The starting design is an 82-residue minibinder that sits against its target with two helices and a strand. That target is a bacterial protein, the putative succinyl-CoA:3-ketoacid coenzyme A transferase subunit B, and the sequence used may be just one domain of it.

Target sequence: MIRAKKVNLTILGAMEVSENGDIANWKIPGKMVKGMGGAMDLVASADNIIVAMQHVNKAGESKLLPACTLPLTGVRCVKKIVTELAVLDVLPEGGFKLLERVPGVSVEEIKAATAGKLIIEGEIPEMVF

Starting binder: MSEERKEYMVAKLVQLVKERADELGAYIVTSPPDLDPEGGEAAIHIPLYKKEEPKPEDLPFPPATEAQLRAQLQAMVEVIDQ

The two are predicted to dock like this:
């Protein structure tokens, strides 16, 4: 009843996101304990989670993966992702659906930067604000 | 990432937060961000209070201005860039 008055919209950074919506935002041991309320929200509803992350790491390797390689902090909880290259949705059936590209970023650049399954349907617009 | 790309990320995040609040018929309230510039983890929990139940004066903080929301999201994007 009291919880029905408020919905937390959580904006999360991530080390990795998988094409099935798993997230690893785990980092240096001893600093992971923050955001426990976020973990409960992650399990409760993907519509209240937005992941903001770098698409590639400093070595140029994709952070949008077929499967996470780091310990998971959420399972099948990610839908909306915003990166420095693109806006994407993880589909319920799996895969990263490309929705928008950052101005000046080509679809080919996004394909090269995405290790998980990338779904492209029609022309992909630049971000609209 | 370039400053221009950070600006695009911030603008998109502001838009998405506002869209979700509109979908829920909710006030946006911001709280201090839980930022960790040394990790990859950053988290901002944005309370969205449905307008039908709490009145603005019943909120733990006033509804956020767009400038306040943008500043919070900008700080998060800077942490992500590290």
């Amino acid at each position: 009843m009291i919880r029905a008055k408020k919905v937390n919209l959580t904006i999360l950074g991530a080390m990795e996101v998988s094409e099935n919506g798993d997230i690893a935002n785990w980092k240096i041991p001893g600093k992971m304990v923050k955001g426990m309320g976020g973990a409960m929200d992650l399990v409760a509803s993907a519509d209240n989670i937005i992941v903001a992350m770098q698409h590639v790491n400093k070595a140029g390797e994709s952070k949008l993966l077929p499967a996470c390689t780091l310990p998971l902090t959420g399972v099948r909880c990610v839908k909306k992702i915003v990166t420095e290259l693109a806006v994407l949705d993880v589909l319920p059936e799996g895969g990263f659906k490309l929705l928008e590209r950052v101005p000046g970023v080509s679809v080919e650049e996004i394909k090269a930067a995405t290790a998980g399954k990338l779904i492209i349907e029609g022309e992909i617009p630049e971000m609209v604000f | 990432m370039s400053e221009e790309r950070k600006e695009y990320m911030v603008a998109k995040l502001v838009q998405l937060v506002k869209e979700r609040a509109d979908e829920l018929g909710a006030y946006i309230v911001t709280s201090p961000p839980d930022l960790d510039p040394e990790g990859g983890e950053a988290a901002i929990h944005i309370p969205l209070y449905k307008k039908e139940e709490p009145k603005p004066e019943d909120l733990p903080f006033p509804p956020a201005t767009e400038a306040q929301l943008r500043a919070q999201l900008q700080a998060m994007v800077e942490v992500i860039d590290q």

The binder's third strand runs alongside the target from K5 to G13, joined to it by backbone hydrogen bonds. The first helix covers a largely hydrophobic surface that includes target L9, I50, A52, V82 and F129, while the second rests against target I11, L12, A52 and M53.

Every structure here is a model, and every effect on binding is predicted by scoring it, not measured. Each step makes one mutation in the best design so far and is compared with that design.

## Step 1: I46V

I46V, in the binder's third strand, scores about level with the start. Valine keeps the backbone hydrogen bond to target L9 but, being a carbon shorter, no longer reaches target I11. Both side chains are beta-branched and suit a strand, which may explain the tolerance. I46 stays.

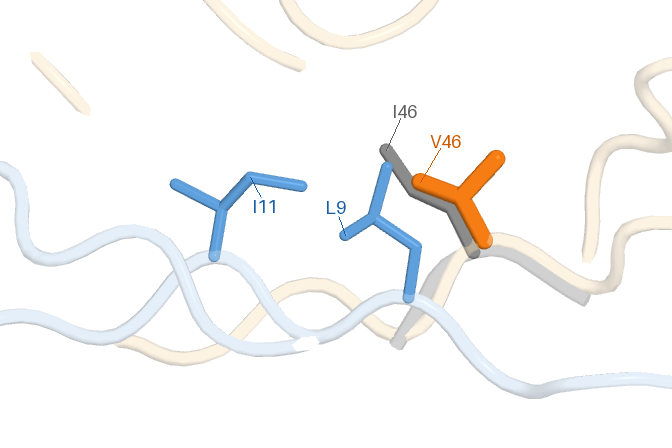
I46V beside target L9 and I11, with the old side chain in gray, the new one in orange and target residues in blue. The close-ups each come from a single predicted structure, whose polar contacts are dashed; some don't hold up in repeat predictions, and the text doesn't count them.

## Step 2: R5Q

In the first helix, R5Q leaves predicted affinity essentially unchanged. Arginine and glutamine both lie against target E84, so a positive charge seems unnecessary here despite the acidic neighbour. The starting design remains the reference.

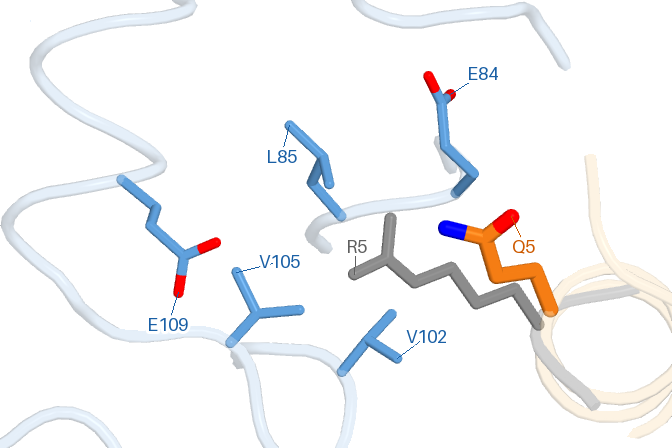
R5Q with target E84, L85 and V102.

## Step 3: E41Y

E41Y puts an aromatic ring on the third strand, and the predicted effect is positive. Glutamate touched target N25 and K27; tyrosine keeps N25 and meets target A39. A broad, uncharged ring probably covers this patch better than a carboxylate, which prefers to stay in water.

Elsewhere, binder H45 switches its hydrogen bond from target T10 to N8, and binder R20 loses contact with target L9 and D47. Y41 is carried forward.

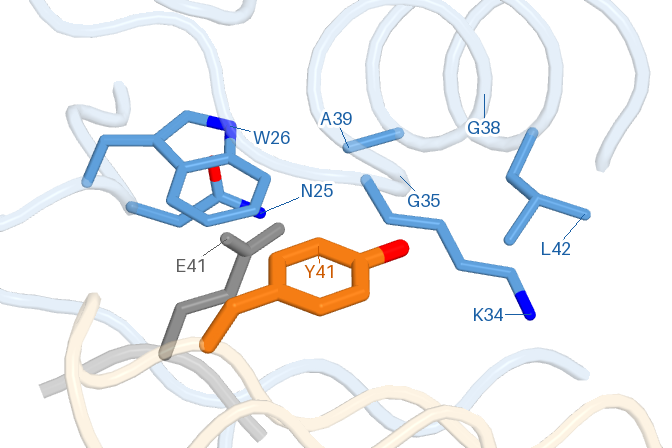
E41Y among target N25, W26 and A39.

## Step 4: K50A

Trimming a third-strand lysine with K50A has a neutral predicted effect. Alanine preserves both the backbone hydrogen bond and the packing with target K5, suggesting that the long side chain adds little. The mutation is not kept.

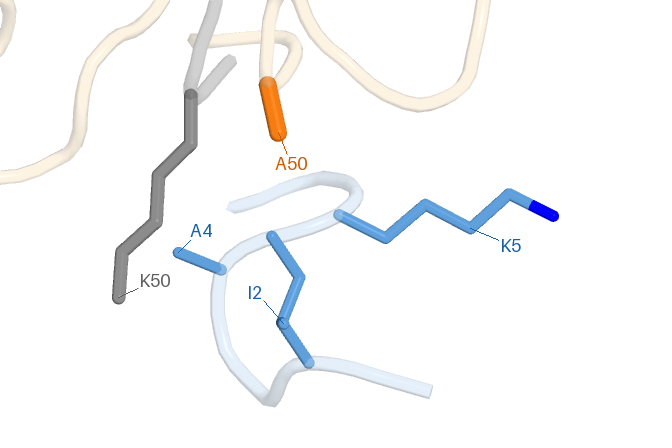
K50A near target I2, A4 and K5.

## Step 5: M9S

With M9S in the first helix, predicted affinity decreases. Methionine fits against target A52, V82, T83 and E84, whereas serine loses A52 and only grazes the others. A small polar group likely leaves this partly hydrophobic surface poorly covered. M9 stays.

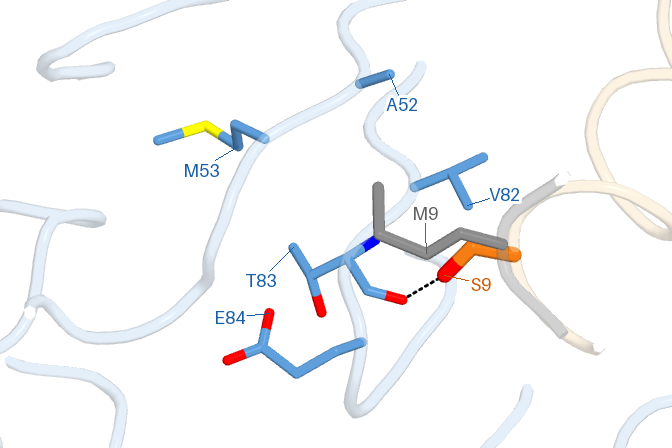
M9S facing target A52, V82, T83 and E84.

## Step 6: P54V

P54V, in the loop after the third strand, scores above the best design so far. Proline had no consistent contact with the target, while valine settles against target K5. Lysine's long hydrocarbon stem is a reasonable partner for a nonpolar side chain, and removing proline may also let the loop adjust.

Binder R20 also regains target L9 and D47, and binder H45 returns its hydrogen bond to target T10, so the benefit may not be purely local. V54 joins Y41 in the best design so far.

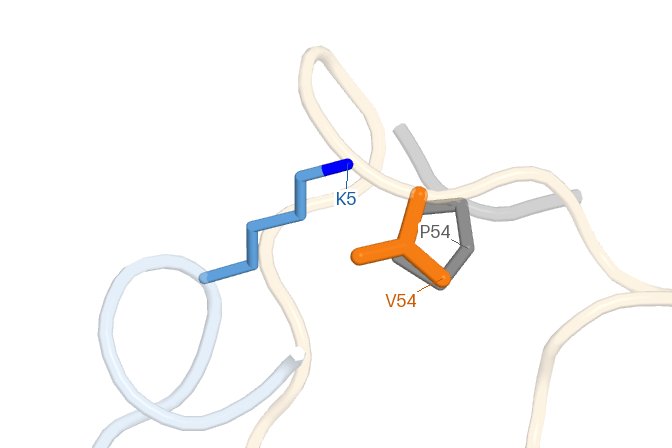
P54V next to target K5.

## Step 7: H45I

The third-strand mutation H45I makes no clear difference to the score. Histidine touched target T10 and formed a hydrogen bond with it; isoleucine leans on target N8 instead. That bond looks dispensable, although a new salt bridge between binder E38 and target K31 could mask a cost. H45 is retained.

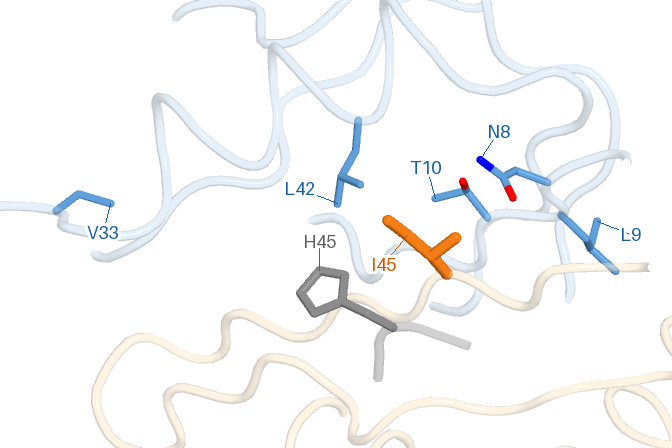
H45I with target N8, L9 and T10.

## Step 8: E53D

Predicted affinity holds steady when E53D shortens an acidic loop residue. Aspartate still touches target K5, though the hydrogen bond from the binder's backbone to that lysine is gone. Keeping the charge and the contact may be enough. The design keeps E53.

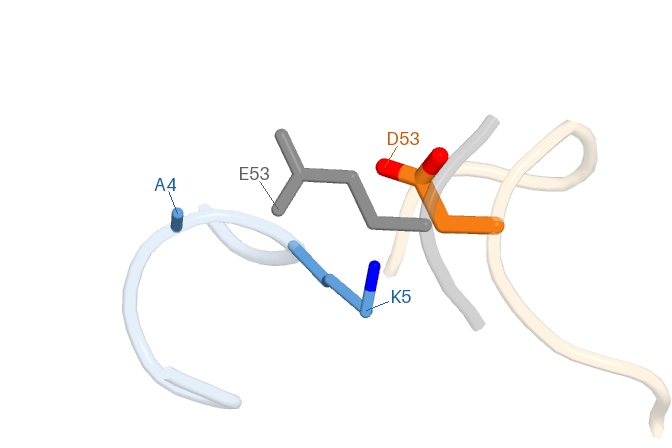
E53D beside target A4 and K5.

## Step 9: Y8E

Y8E swaps a ring in the first helix for an acid and scores about the same. Tyrosine spanned target V102, P103 and F129, of which glutamate keeps only F129. Meanwhile, binder G39 gains a backbone hydrogen bond with target K27. The contacts don't settle whether the lost packing is unimportant or offset. Y8 stays.

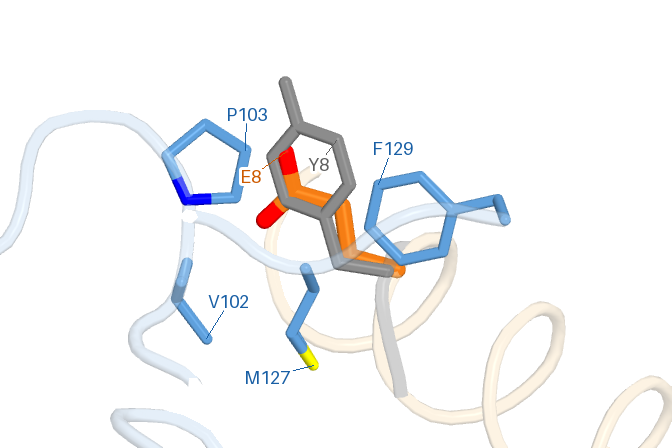
Y8E with target V102, P103 and F129.

## Step 10: G39Y

In the loop before the third strand, G39Y is neither superior nor inferior by the score. Glycine only brushed target W26 and K27, while tyrosine lies against target W26 and I28. The added contact brings no predicted gain, perhaps because the loop gives up glycine's flexibility. G39 remains.

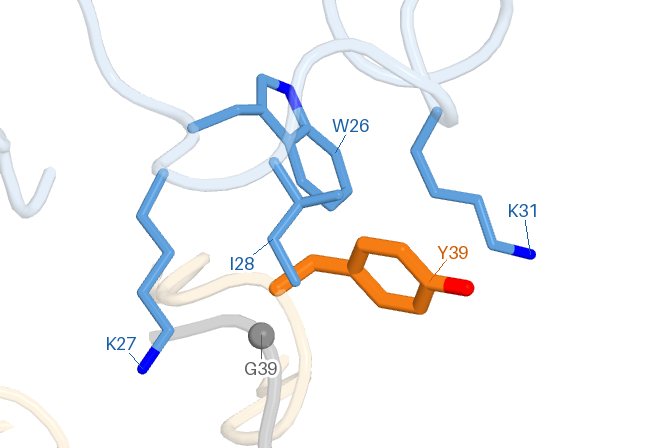
G39Y near target W26, K27 and I28.

## Step 11: Y41F

Y41F removes the hydroxyl from the third strand's new tyrosine, with little change in predicted affinity. In the best design so far, tyrosine touches target N25 and W26; phenylalanine keeps both and adds target L12. This points to the ring as the likely source of the gain in step 3. Y41 is kept.

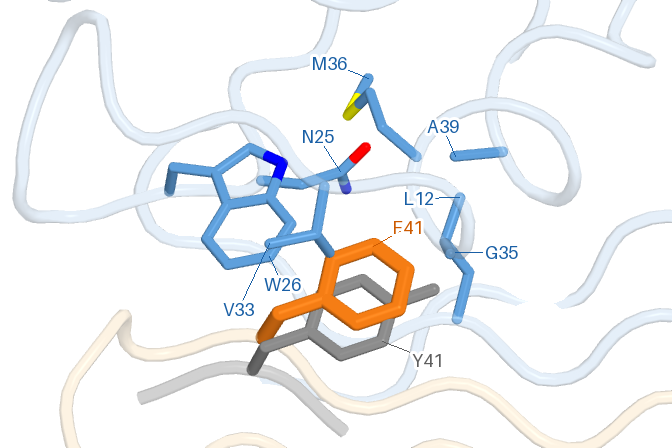
Y41F among target L12, N25 and W26.

## Step 12: L13V

The predicted effect of L13V, in the first helix, is neutral. Leucine contacted target A52 and V82, and valine holds on to V82 while trading A52 for target I11. This hydrophobic surface seems to accept either shape. L13 stays in place.

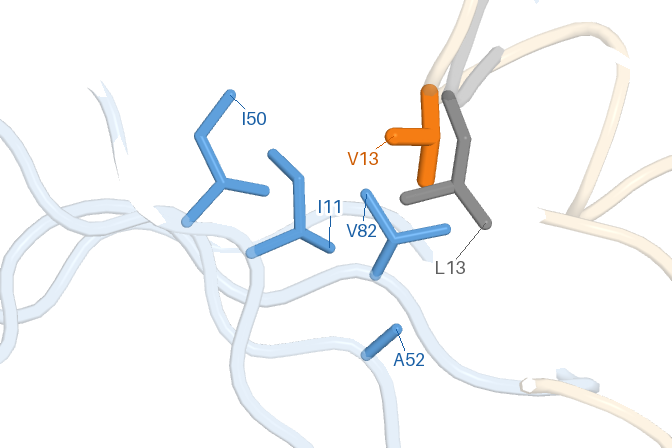
L13V facing target I11, A52 and V82.

## Step 13: K12Y

K12Y, one position earlier, scores on a par with the best design so far. Lysine lay across target V82, V87, M127 and F129, with a salt bridge to target E100 and a hydrogen bond to the backbone of target V128. Tyrosine gives up those polar links but covers the same hydrophobic residues and forms its own hydrogen bond to E100.

Both side chains offer a nonpolar body with a hydrogen-bond donor at the tip, which may make them interchangeable here. K12 is retained.

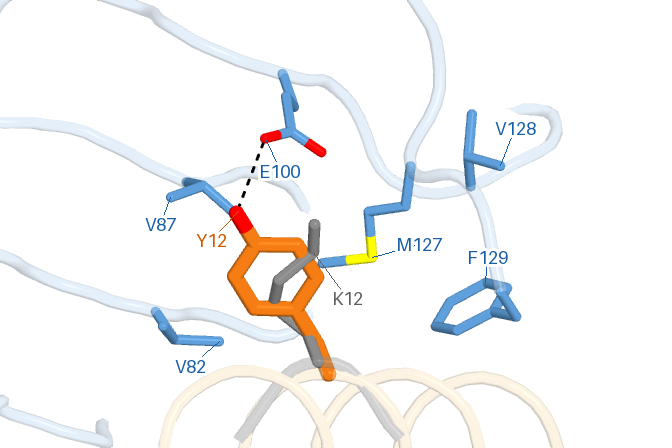
K12Y with target V82, V87, E100, M127 and F129.

## Step 14: I80V

Near the end of the second helix, I80V leaves the score about where it was. Valine loses isoleucine's contact with target G13 but still meets target A52 and M53, which appears to be sufficient. The binder keeps I80.

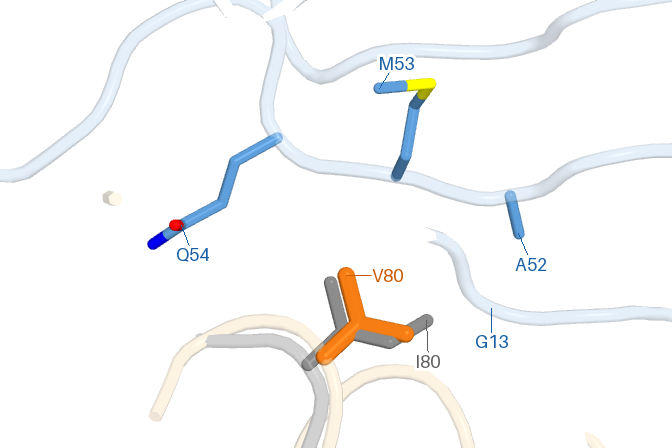
I80V beside target G13, A52 and M53.

## Step 15: P47N

Replacing a third-strand proline through P47N has no appreciable predicted effect. Proline only skimmed target K6, V7 and N8, whereas asparagine rests on K6 and forms a hydrogen bond with N8. Losses elsewhere, including the bond from binder H45 to target T10, may cancel the gain. The mutation is set aside.

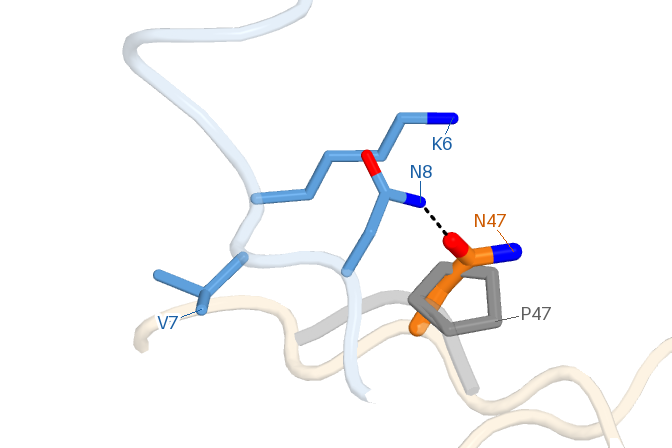
P47N alongside target K6, V7 and N8.

## Step 16: I80Y

I80Y brings a large ring to the second helix and is inferior by the score. Isoleucine sat against target G13, A52 and M53. Tyrosine keeps G13 but leaves the other two for target A14, M15 and K27, and forms a hydrogen bond to the backbone of target N25. Binder V54 also loses touch with target K5.

Since valine was tolerated, the likely reading is that the A52 and M53 patch suits a compact hydrophobic group, and that the ring's new contacts do not make up for leaving it. Binder I80 stays.

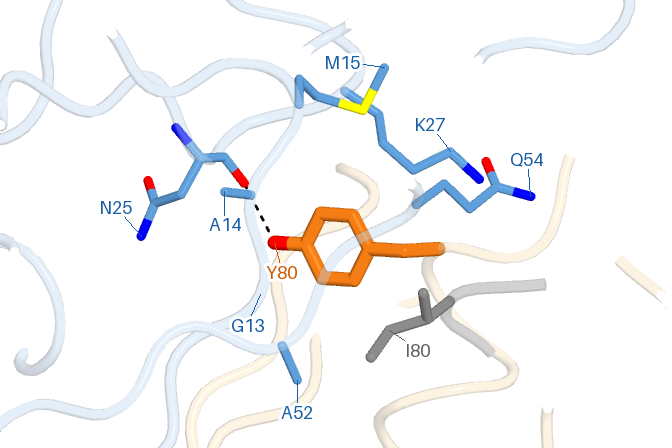
I80Y among target G13, A14, M15, N25, K27 and A52.

## Step 17: L48P

L48P, in the third strand, scores below the best design so far. Leucine made a backbone hydrogen bond with target V7 and set its side chain against target L9. Proline does neither and touches target K6 instead.

With no amide hydrogen and a constrained backbone, proline probably disrupts the strand pairing, though the lost side-chain contact may matter too. L48 is kept.

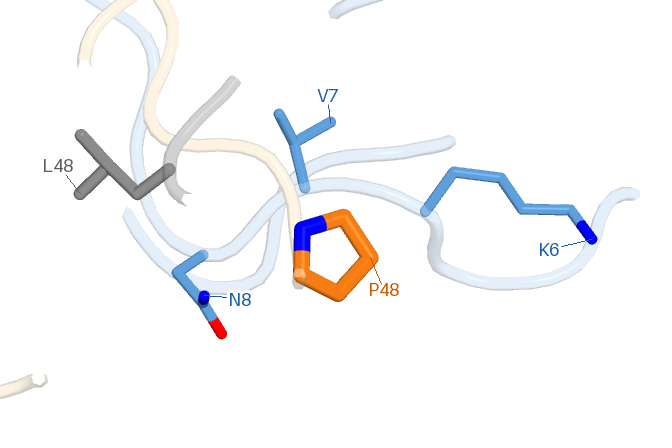
L48P with target K6, V7 and N8, the old binder superimposed on the new pose.

## Step 18: V17A

Predicted affinity is much the same after V17A in the first helix. Valine pressed against target L9, which alanine hardly reaches. Other binder residues, including L48, also cover L9, which may explain the tolerance. V17 remains.

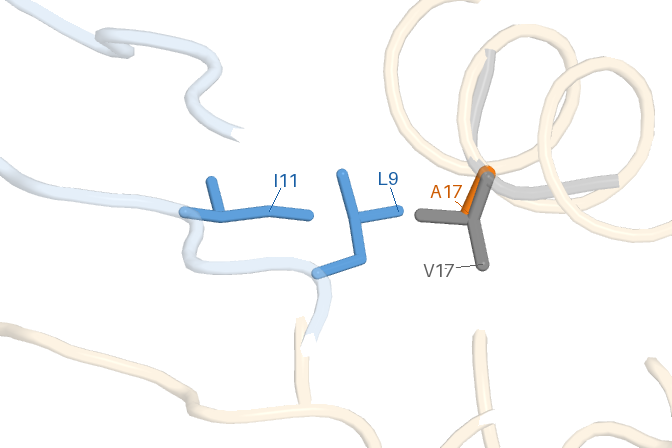
V17A near target L9 and I11.

## The best design overall

The best design is the one from step 6, carrying E41Y and P54V. It scores far above the start, and its interface is predicted with confidence.

Final binder: MSEERKEYMVAKLVQLVKERADELGAYIVTSPPDLDPEGGYAAIHIPLYKKEEVKPEDLPFPPATEAQLRAQLQAMVEVIDQ

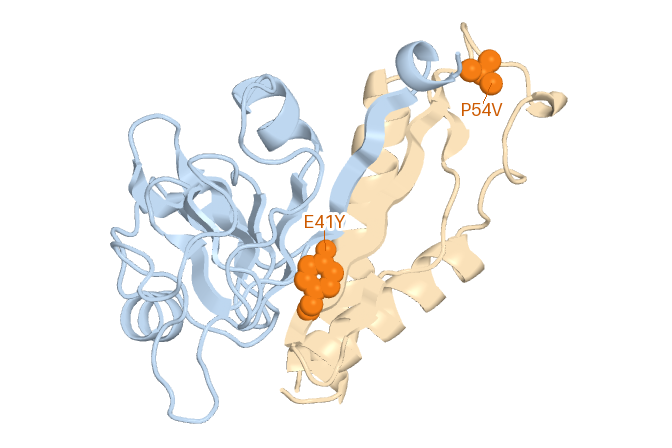
The final complex, with the target in pale blue, the binder in pale orange and the side chains from E41Y and P54V as orange spheres.

## What this target wants from a binder

The predictions favor a strand paired with the target from K5 to G13, through the backbones of binder residues 42, 44, 46, 48 and 50. At one end, they favor an aromatic ring at binder position 41, either tyrosine or phenylalanine, against target N25 and W26. At the other, they prefer valine to proline at position 54, beside target K5.

On the binder's helices, they favor a long hydrophobic side chain such as methionine at position 9, reaching target A52 and V82, and a compact one, isoleucine or valine, at position 80. Position 12 accepts lysine or tyrosine, each covering hydrophobic surface while offering a polar tip to target E100. Smaller nonpolar residues are tolerated individually at binder positions 13, 17 and 46.

The changes to avoid, by these predictions, are a small polar residue at binder position 9, a bulky ring at 80 and a proline at 48, where the backbone pairs with the target. Extra contact alone, as at positions 39 and 47, is not enough to raise predicted affinity.